Mutating a nanobody against a META domain-containing protein

The target is a META domain-containing protein from Alphaproteobacteria.

Target sequence: MQEGEWKVVSLGGQNVVTGSPATLLFSEDGQVSGNASCNRLVASYTVRGSEISITPGGTTMMMCPPELMEQEQKMMGLLQAVDTYRIDESGALVLGREAGKQIIARR

Starting nanobody, numbered sequentially along the chain: EVQLVESGGGLVQPGGSLRLSCAASGGSDKLVHVGWFRQAPGKEREFVAAIDLLIGKRAYADSVKGRFTISADNSKNTAYLQMNSLKPEDTAVYYCAKLVNNEPADWGQGTLVTVSS

Structure prediction before any mutation:
């Protein structure tokens, strides 16, 4: 599959919960969308070289089990805090510089 | 500052194939958005293909669609251009470039591709 969707595998140095639905999709028009672990999210992003800035726009208002709600809060906080991105040797997307404050995603 | 080095150019008969490589070295940045361009004698440099690993998108000039394929190997920090069904009009110096905001920056030195009988 050649789609651009990233599956989130780690948040802040911690693996996502088993069966996590968390995803991110970056579009050419400067939007990022996806599943924030429970709710659908929309945000805007800008990229300059290896720098990235994500400005959350909103989420839907569903309720999920507590562990997904906690993961969602963590993911949303990290998204607005990340300042860099890179694709590592394994092909993973790494958002953020510090290992304890990163979002790691795979395709 | 990243240095880009193209390789894989050469002389090939019409209908043949070549694979060009664009290796990045000397910088801390990994290739994320890379384009291939070409310049034939007496012509302006023109876009050939691009890959954006963040958004997962590939783009091609109409003249090469279906014949050329762009790809990347993250472990080698290298982008590739597979060129099939080559035609004499594909003769050019091929350049890779790191793309920033969809604009070429950090150009390679170029590799010559000649398609001739």
């Amino acid at each position: 599959m050649q789609e651009g969707e990233w599956k989130v595998v780690s948040l802040g140095g911690q693996n996502v919960v088993t069966g996590s639905p968390a995803t991110l999709l970056f579009s050419e028009d400067g939007q990022v969308s996806g599943n924030a672990s429970c709710n659908r999210l929309v945000a805007s992003y800008t990229v300059r070289g290896s720098e990235i800035s994500i400005t959350p726009g909103g989420t839907t208002m569903m309720m999920c089990p507590p562990e997904l709600m906690e993961q969602e809060q963590k993911m949303m906080g990290l998204l607005q805090a990340v300042d860099t991105y890179r694709i590592d040797e394994s092909g993973a997307l790494v958002l953020g510089r510090e290992a304890g404050k990163q979002i790691i995603a795979r395709r | 500052e990243v240095q880009l080095v193209e390789s894989g150019g050469g002389l090939v008969q019409p209908g043949g194939s070549l694979r060009l490589s664009c290796a990045a070295s000397g910088g801390s940045d990994k290739l994320v958005h890379v384009g291939w361009f070409r310049q034939a004698p007496g012509k302006e440099r023109e876009f050939v293909a691009a890959i954006d690993l963040l958004i997962g998108k590939r783009a091609y000039a109409d003249s090469v669609k279906g014949r050329f394929t762009i790809s990347a190997d993250n472990s080698k920090n290298t982008a590739y251009l597979q060129m099939n069904s080559l035609k004499p009009e594909d003769t050019a110096v091929y350049y890779c470039a790191k793309l920033v905001n969809n604009e070429p920056a950090d150009w390679g030195q170029g590799t010559l591709v000649t398609v001739s009988s």

All structures here are computer models, and every binding outcome is predicted from them rather than measured.

The first mutant has aspartate in place of Ser28, a CDR1 residue with no steady target contact, and glutamine in place of Leu53, a CDR2 residue that makes a backbone hydrogen bond to target Arg107. It ranks better than the start and becomes the current lead. Gln53 keeps that bond and Asp28 stays uninvolved, while the nanobody's Arg58 gains a salt bridge to target Glu3 and its Lys30 loses one to target Glu89. The new bridge may help, but neither mutation can be credited alone.

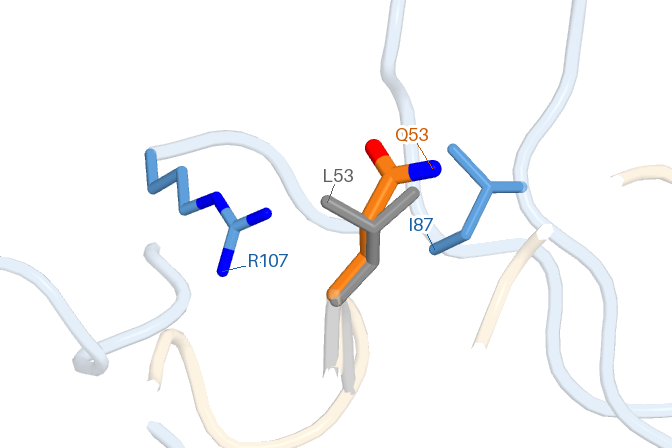
Glutamine in place of Leu53 beside target Ile87 and Arg107, with the old side chain gray, the new one orange and target residues blue. Throughout, dashed lines are the polar contacts of just the one model drawn; the text counts only contacts that most of the models share.

The next mutant restores leucine in place of Gln53, the partner of target Arg107, and puts tryptophan in place of Asn101, which grazes target Val47 and Arg48 from CDR3. Predicted affinity is far lower, and no reliable complex emerges. Since the starting design accommodated Leu53, the bulky tryptophan is the likelier obstacle.

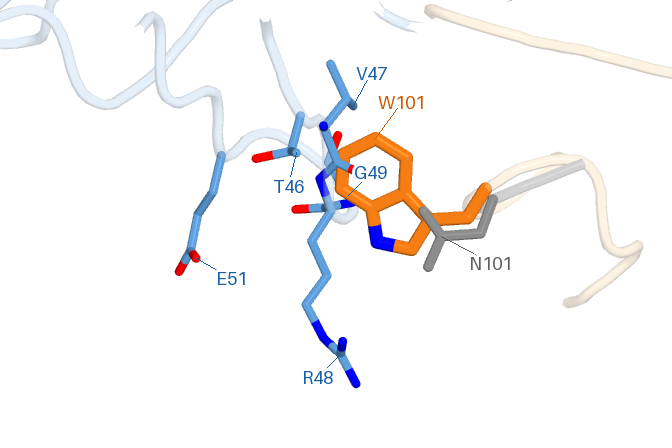
Tryptophan in place of Asn101, overlaid on the earlier pose near target Val47, Arg48 and Gly49.

Asparagine in place of Asp29, which brushes target Ser50, comes with valine in place of Leu54. That leucine packs against target Phe26, Tyr85 and Leu93 and makes a backbone hydrogen bond to target Trp6. The pair is predicted to diminish binding sharply, leaving the pose uncertain. Valine may be too short to fill this hydrophobic pocket, though it is not tested alone.

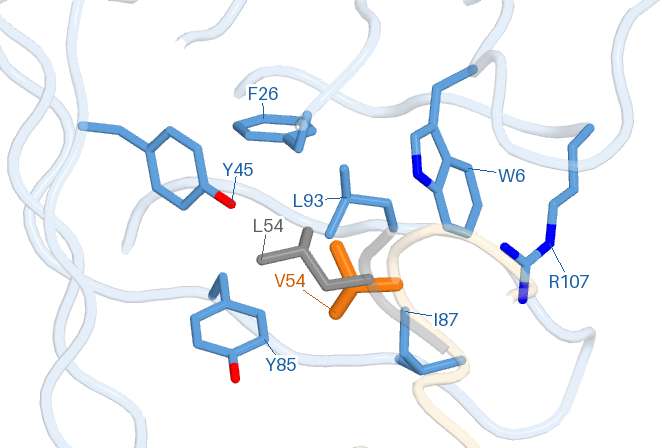
Valine in place of Leu54, overlaid on the earlier pose among target Trp6, Phe26, Tyr85 and Leu93.

Next come glutamine in place of Lys30, now only skimming target Ile87, and asparagine in place of Asp52, which has no steady contact. These mutations are predicted to boost binding, and both enter the current lead. Gln30 lies against target Ile87, Asp88 and Glu89, and framework Asn74 gains packing on target Gly91. Asn52 still makes no lasting contact, so the closer fit at position 30 is a plausible but unisolated cause.

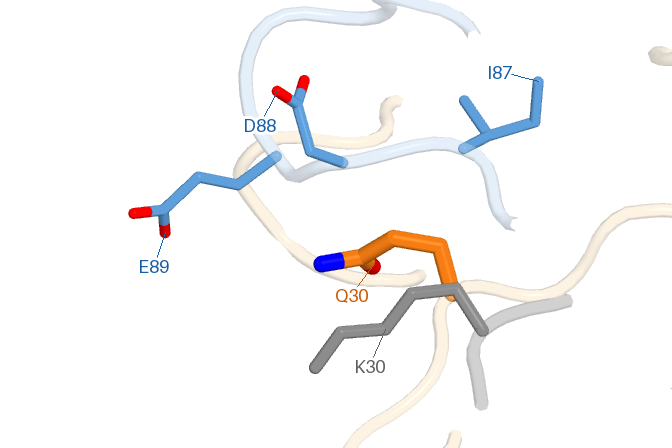
Glutamine in place of Lys30 beside target Ile87, Asp88 and Glu89.

Another mutant carries lysine in place of Val32, which rests on target Tyr85 and Ile87, and tyrosine in place of Gln53, bonded to target Arg107. It ranks far worse and cannot be placed with confidence. A charge on that hydrophobic surface could be costly, as could a large ring at position 53.

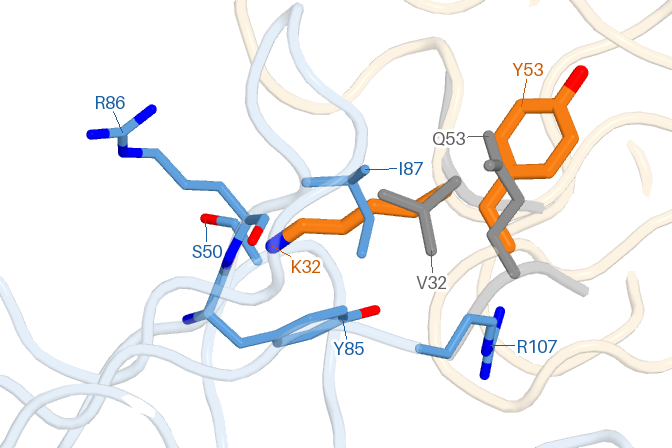
Lysine in place of Val32 and tyrosine in place of Gln53, overlaid on the earlier pose near target Tyr85, Ile87 and Arg107.

Lysine in place of Gln53, again at target Arg107, is paired with phenylalanine in place of Ile55, which packs against target Phe26 and Glu28. Predicted affinity is much lower. Lys53 keeps the backbone bond and meets target Ile87, and Phe55 extends to target Ser27 and Tyr45. However, the nanobody's Gln30 loses its packing on target Asp88 and Glu89, and its Asn74 leaves Glu89 too. Extra contact in CDR2 may come at the expense of the fit elsewhere.

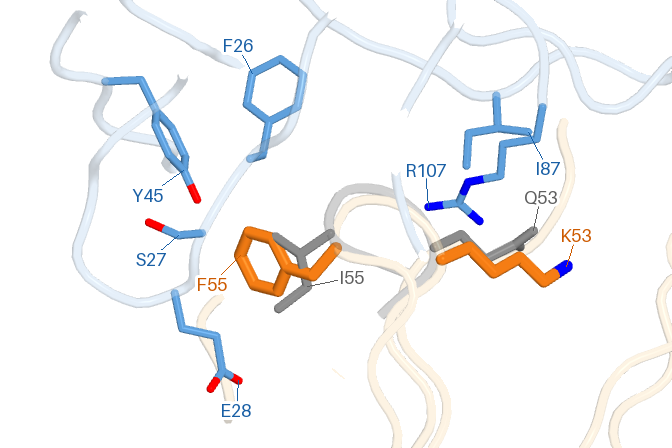
Phenylalanine in place of Ile55 and lysine in place of Gln53 near target Phe26, Glu28, Tyr45, Ile87 and Arg107.

Serine in place of Gly56, lightly touching target Glu3, Gly4 and Arg107, accompanies glycine in place of Asn101, at the fringe of target Val47, Arg48 and Gly49. The mutant ranks worse. Ser56 hydrogen-bonds to target Arg107, but the nanobody's Leu54 loses its backbone bond to that residue, Gln30 slips off target Glu89, and Gly101 has no steady contact. The new bond seems to be a trade rather than an addition.

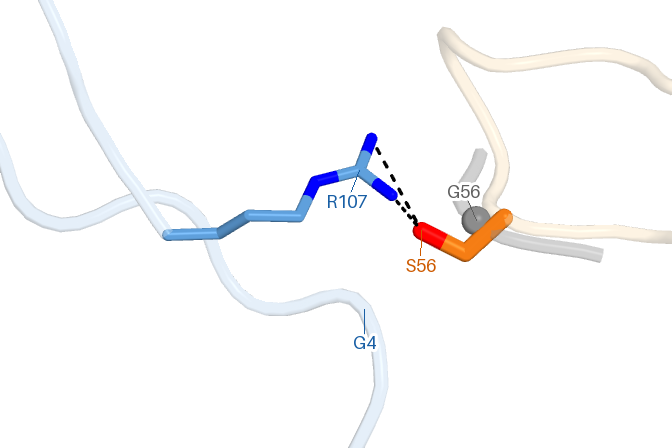
Serine in place of Gly56 beside target Gly4 and Arg107.

Isoleucine in place of Val32, on target Tyr85 and Ile87, is combined with tryptophan in place of Asn101, near target Val47, Arg48 and Gly49. Binding is predicted to diminish greatly, with no dependable pose. Both mutants containing Trp101 share this result, suggesting a poor fit for the ring, although Ile32 may contribute.

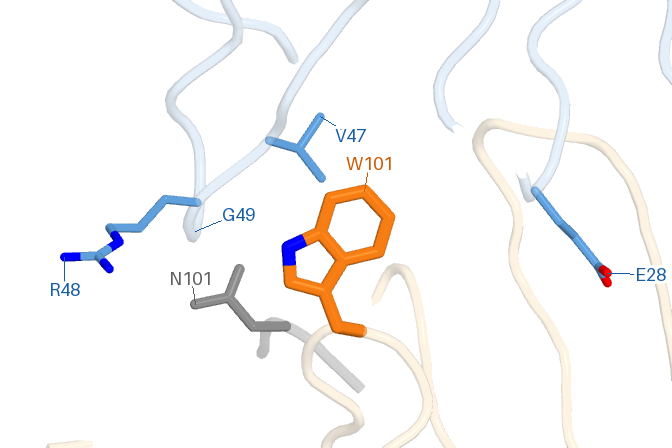
Tryptophan in place of Asn101 near target Val47, Arg48 and Gly49.

A single mutation follows: glycine in place of Asp29, which only brushes target Ser50 and Arg86. Predicted affinity is higher, making this the current lead. Gly29 merely grazes target Ile87, but its neighbor Gln30 gains a backbone-to-backbone hydrogen bond with that residue, while framework Asn74 loses packing on target Glu89. Glycine's flexibility probably lets CDR1 settle against the target strand.

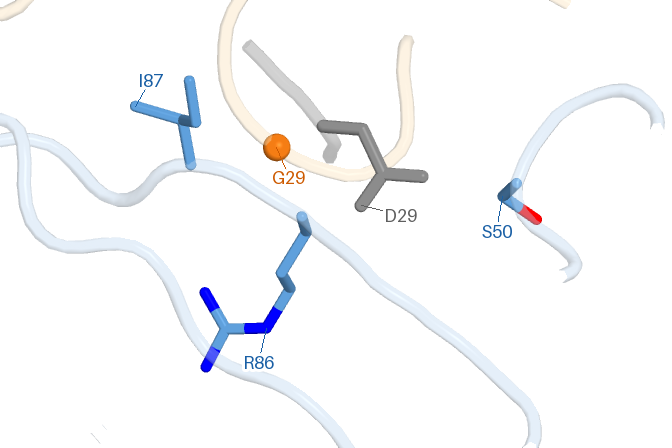
Glycine in place of Asp29 near target Ser50, Arg86 and Ile87.

Isoleucine in place of Val32, over target Tyr85 and Ile87, now joins alanine in place of Ile55, which covers target Phe26, Ser27 and Glu28. This mutant ranks much worse, and its pose shifts. Ile32 keeps valine's partners, but Ala55 hardly reaches the target. Despite some new contacts, the nanobody's Gln30 loses its backbone pairing with target Ile87 and its bond to target Glu89. Alanine likely leaves too little side chain to brace CDR2.

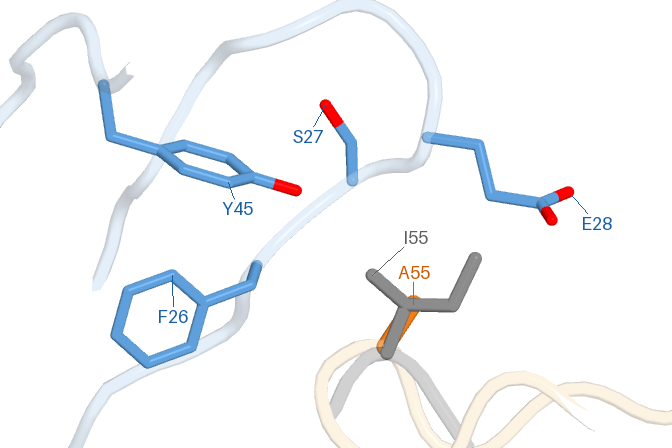
Alanine in place of Ile55 near target Phe26, Ser27, Glu28 and Tyr45.

The following mutant has arginine in place of Gln53, now contacting target Ile87 as well as Arg107, and lysine in place of Leu54, seated among target Phe26, Tyr85 and Leu93. Predicted affinity falls steeply, and the complex is poorly defined. Burying lysine in a hydrophobic pocket is probably expensive, and arginine adds positive charge beside target Arg107.

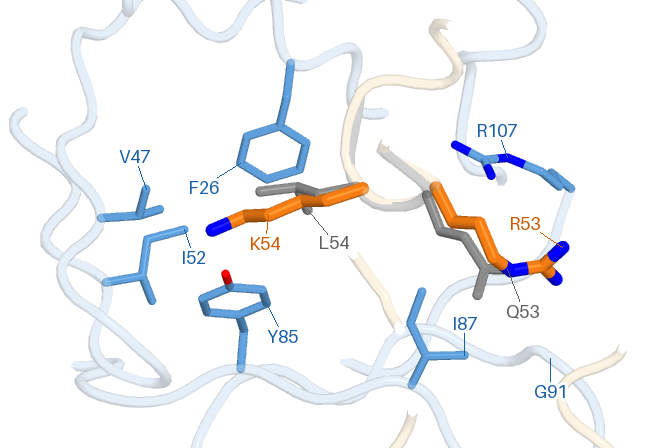
Lysine in place of Leu54 and arginine in place of Gln53, overlaid on the earlier pose near target Phe26, Tyr85, Ile87 and Arg107.

Asparagine in place of Gln53 shortens the side chain that lies on target Ile87. This alone is predicted to diminish binding severely. The backbone bond to target Arg107 survives, but the Ile87 packing disappears, as does the bond from the nanobody's Gln30 to the backbone of target Glu89. The amide is unchanged, so reach appears to matter.

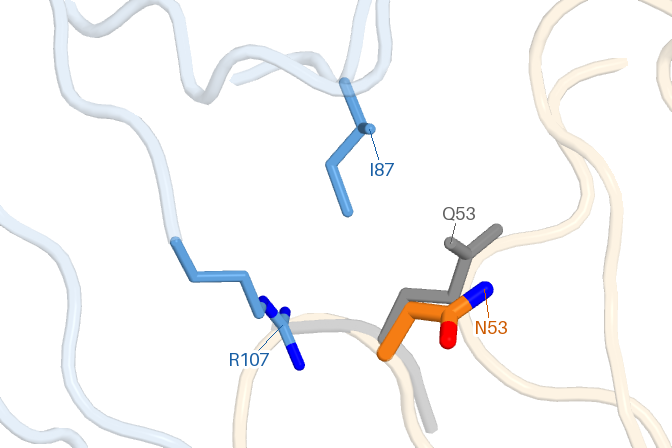
Asparagine in place of Gln53 beside target Ile87 and Arg107.

Threonine in place of Val32 changes the residue resting on target Tyr85 and Ile87. The mutant ranks far worse and yields no trustworthy pose. The two side chains have nearly the same shape, so the likely cost is a hydroxyl on a surface that suits a methyl group.

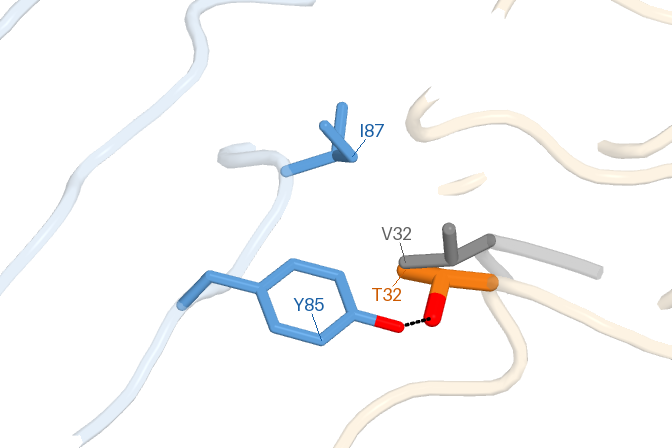
Threonine in place of Val32 beside target Tyr85 and Ile87.

Asparagine in place of Arg58 alters the CDR2 residue that forms a salt bridge with target Glu3. Predicted affinity is much lower. Asn58 has no steady contact, and the nanobody's Gln30 rearranges, gaining target Arg86 but losing its backbone pairing with Ile87 and its bond to Glu89. The salt bridge may steady the whole binding orientation.

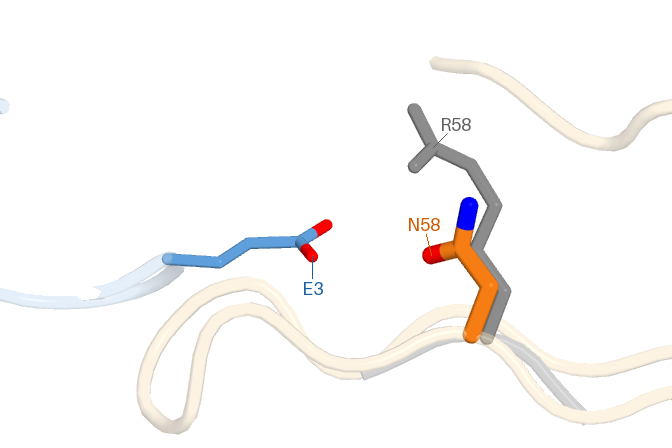
Asparagine in place of Arg58 near target Glu3.

Tyrosine in place of Gln30, which hydrogen-bonds to the backbones of target Ile87 and Glu89, comes with leucine in place of Gln53, at target Ile87 and Arg107. Together they rank far worse. Leu53 retains glutamine's contacts, and Tyr30 still packs along target Ile87, Asp88 and Glu89, but both hydrogen bonds at position 30 vanish. Packing alone apparently cannot replace them.

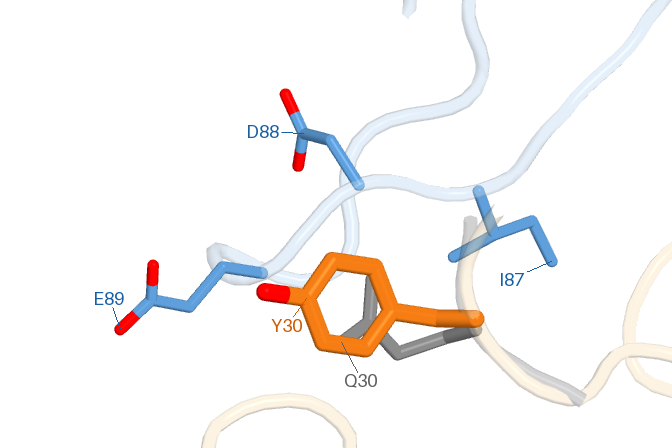
Tyrosine in place of Gln30 beside target Ile87, Asp88 and Glu89.

Asparagine in place of Gly56, close to target Glu3, Gly4 and Arg107, is tried with threonine in place of Val100, which skims target Gly49. A large drop in affinity is predicted. Thr100 remains peripheral and Asn56 presses on target Gly4 and Arg107, while the nanobody's Gln30 loses both hydrogen bonds. As with serine, a side chain at position 56 may nudge the nanobody out of alignment.

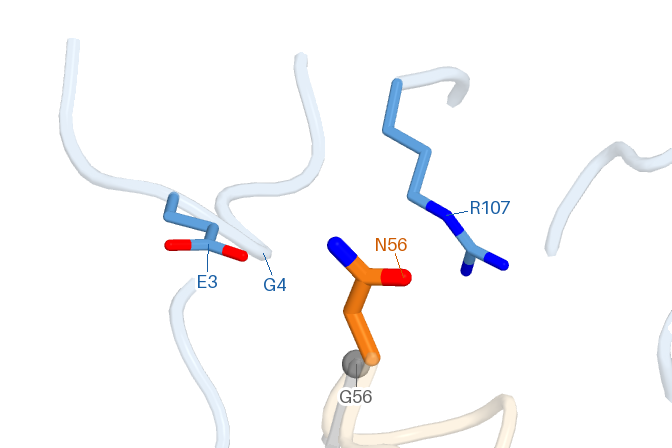
Asparagine in place of Gly56 near target Glu3, Gly4 and Arg107.

Threonine in place of Gln30, which spans target Ile87, Asp88 and Glu89, is paired with leucine in place of Gln53, between target Ile87 and Arg107. The mutant ranks much worse. Thr30 keeps only a hydrogen bond to the backbone of target Ile87, and Leu53 only the bond to target Arg107. Threonine is probably too short, though the leucine may share responsibility.

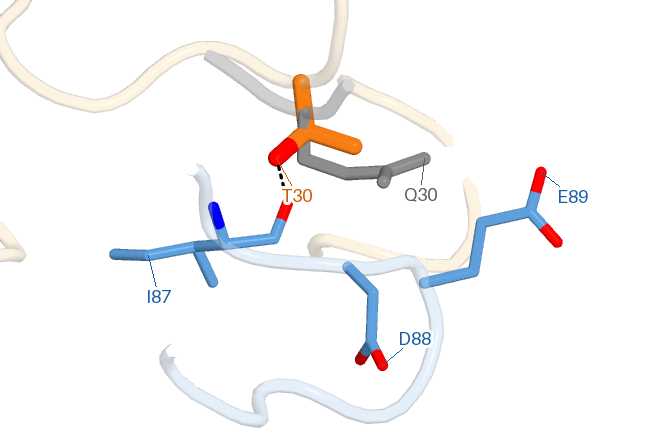
Threonine in place of Gln30 beside target Ile87, Asp88 and Glu89.

The best design is therefore the lead that gained Gly29, which also carries Asp28, Gln30, Asn52 and Gln53. It ranks far better than the start, and its interface is modeled with confidence.

Final nanobody: EVQLVESGGGLVQPGGSLRLSCAASGGDGQLVHVGWFRQAPGKEREFVAAINQLIGKRAYADSVKGRFTISADNSKNTAYLQMNSLKPEDTAVYYCAKLVNNEPADWGQGTLVTVSS

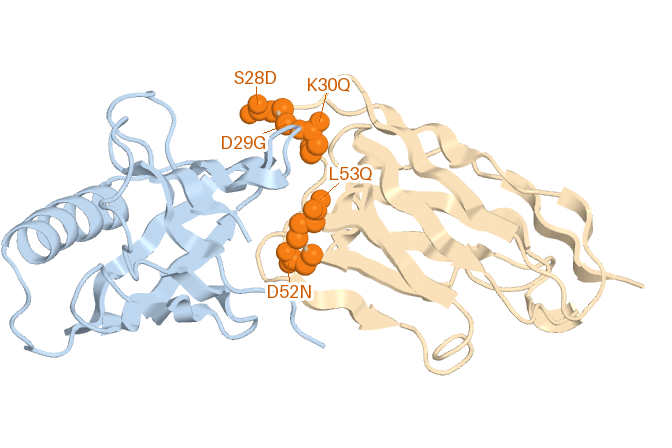
The final complex, with the target pale blue, the nanobody pale orange and side chains that differ from the start as orange spheres.

The predictions favor an interface carried by CDR1 and CDR2. In CDR1, they favor flexible Gly29, Gln30 hydrogen-bonded to the backbones of target Ile87 and Glu89, and nonpolar Val32 on target Tyr85 and Ile87. In CDR2, Gln53 reaches target Ile87, Leu54 fills the pocket of target Phe26, Tyr85 and Leu93, and medium-sized, hydrophobic Ile55 covers target Phe26 through Glu28. Positively charged Lys57 and Arg58 pair with target Glu28 and Glu3, while framework Asn74 and Ser75 meet target Gly91 and Glu89.

Single mutations argue against a hydroxyl at nanobody position 32, a shorter amide at 53 and losing the arginine at 58. Paired mutations argue more tentatively against replacing Gln30, shortening or charging Leu54, resizing Ile55, adding a side chain at 56 and placing tryptophan at 101. Added contacts are not favored when they loosen Gln30's hold on the target.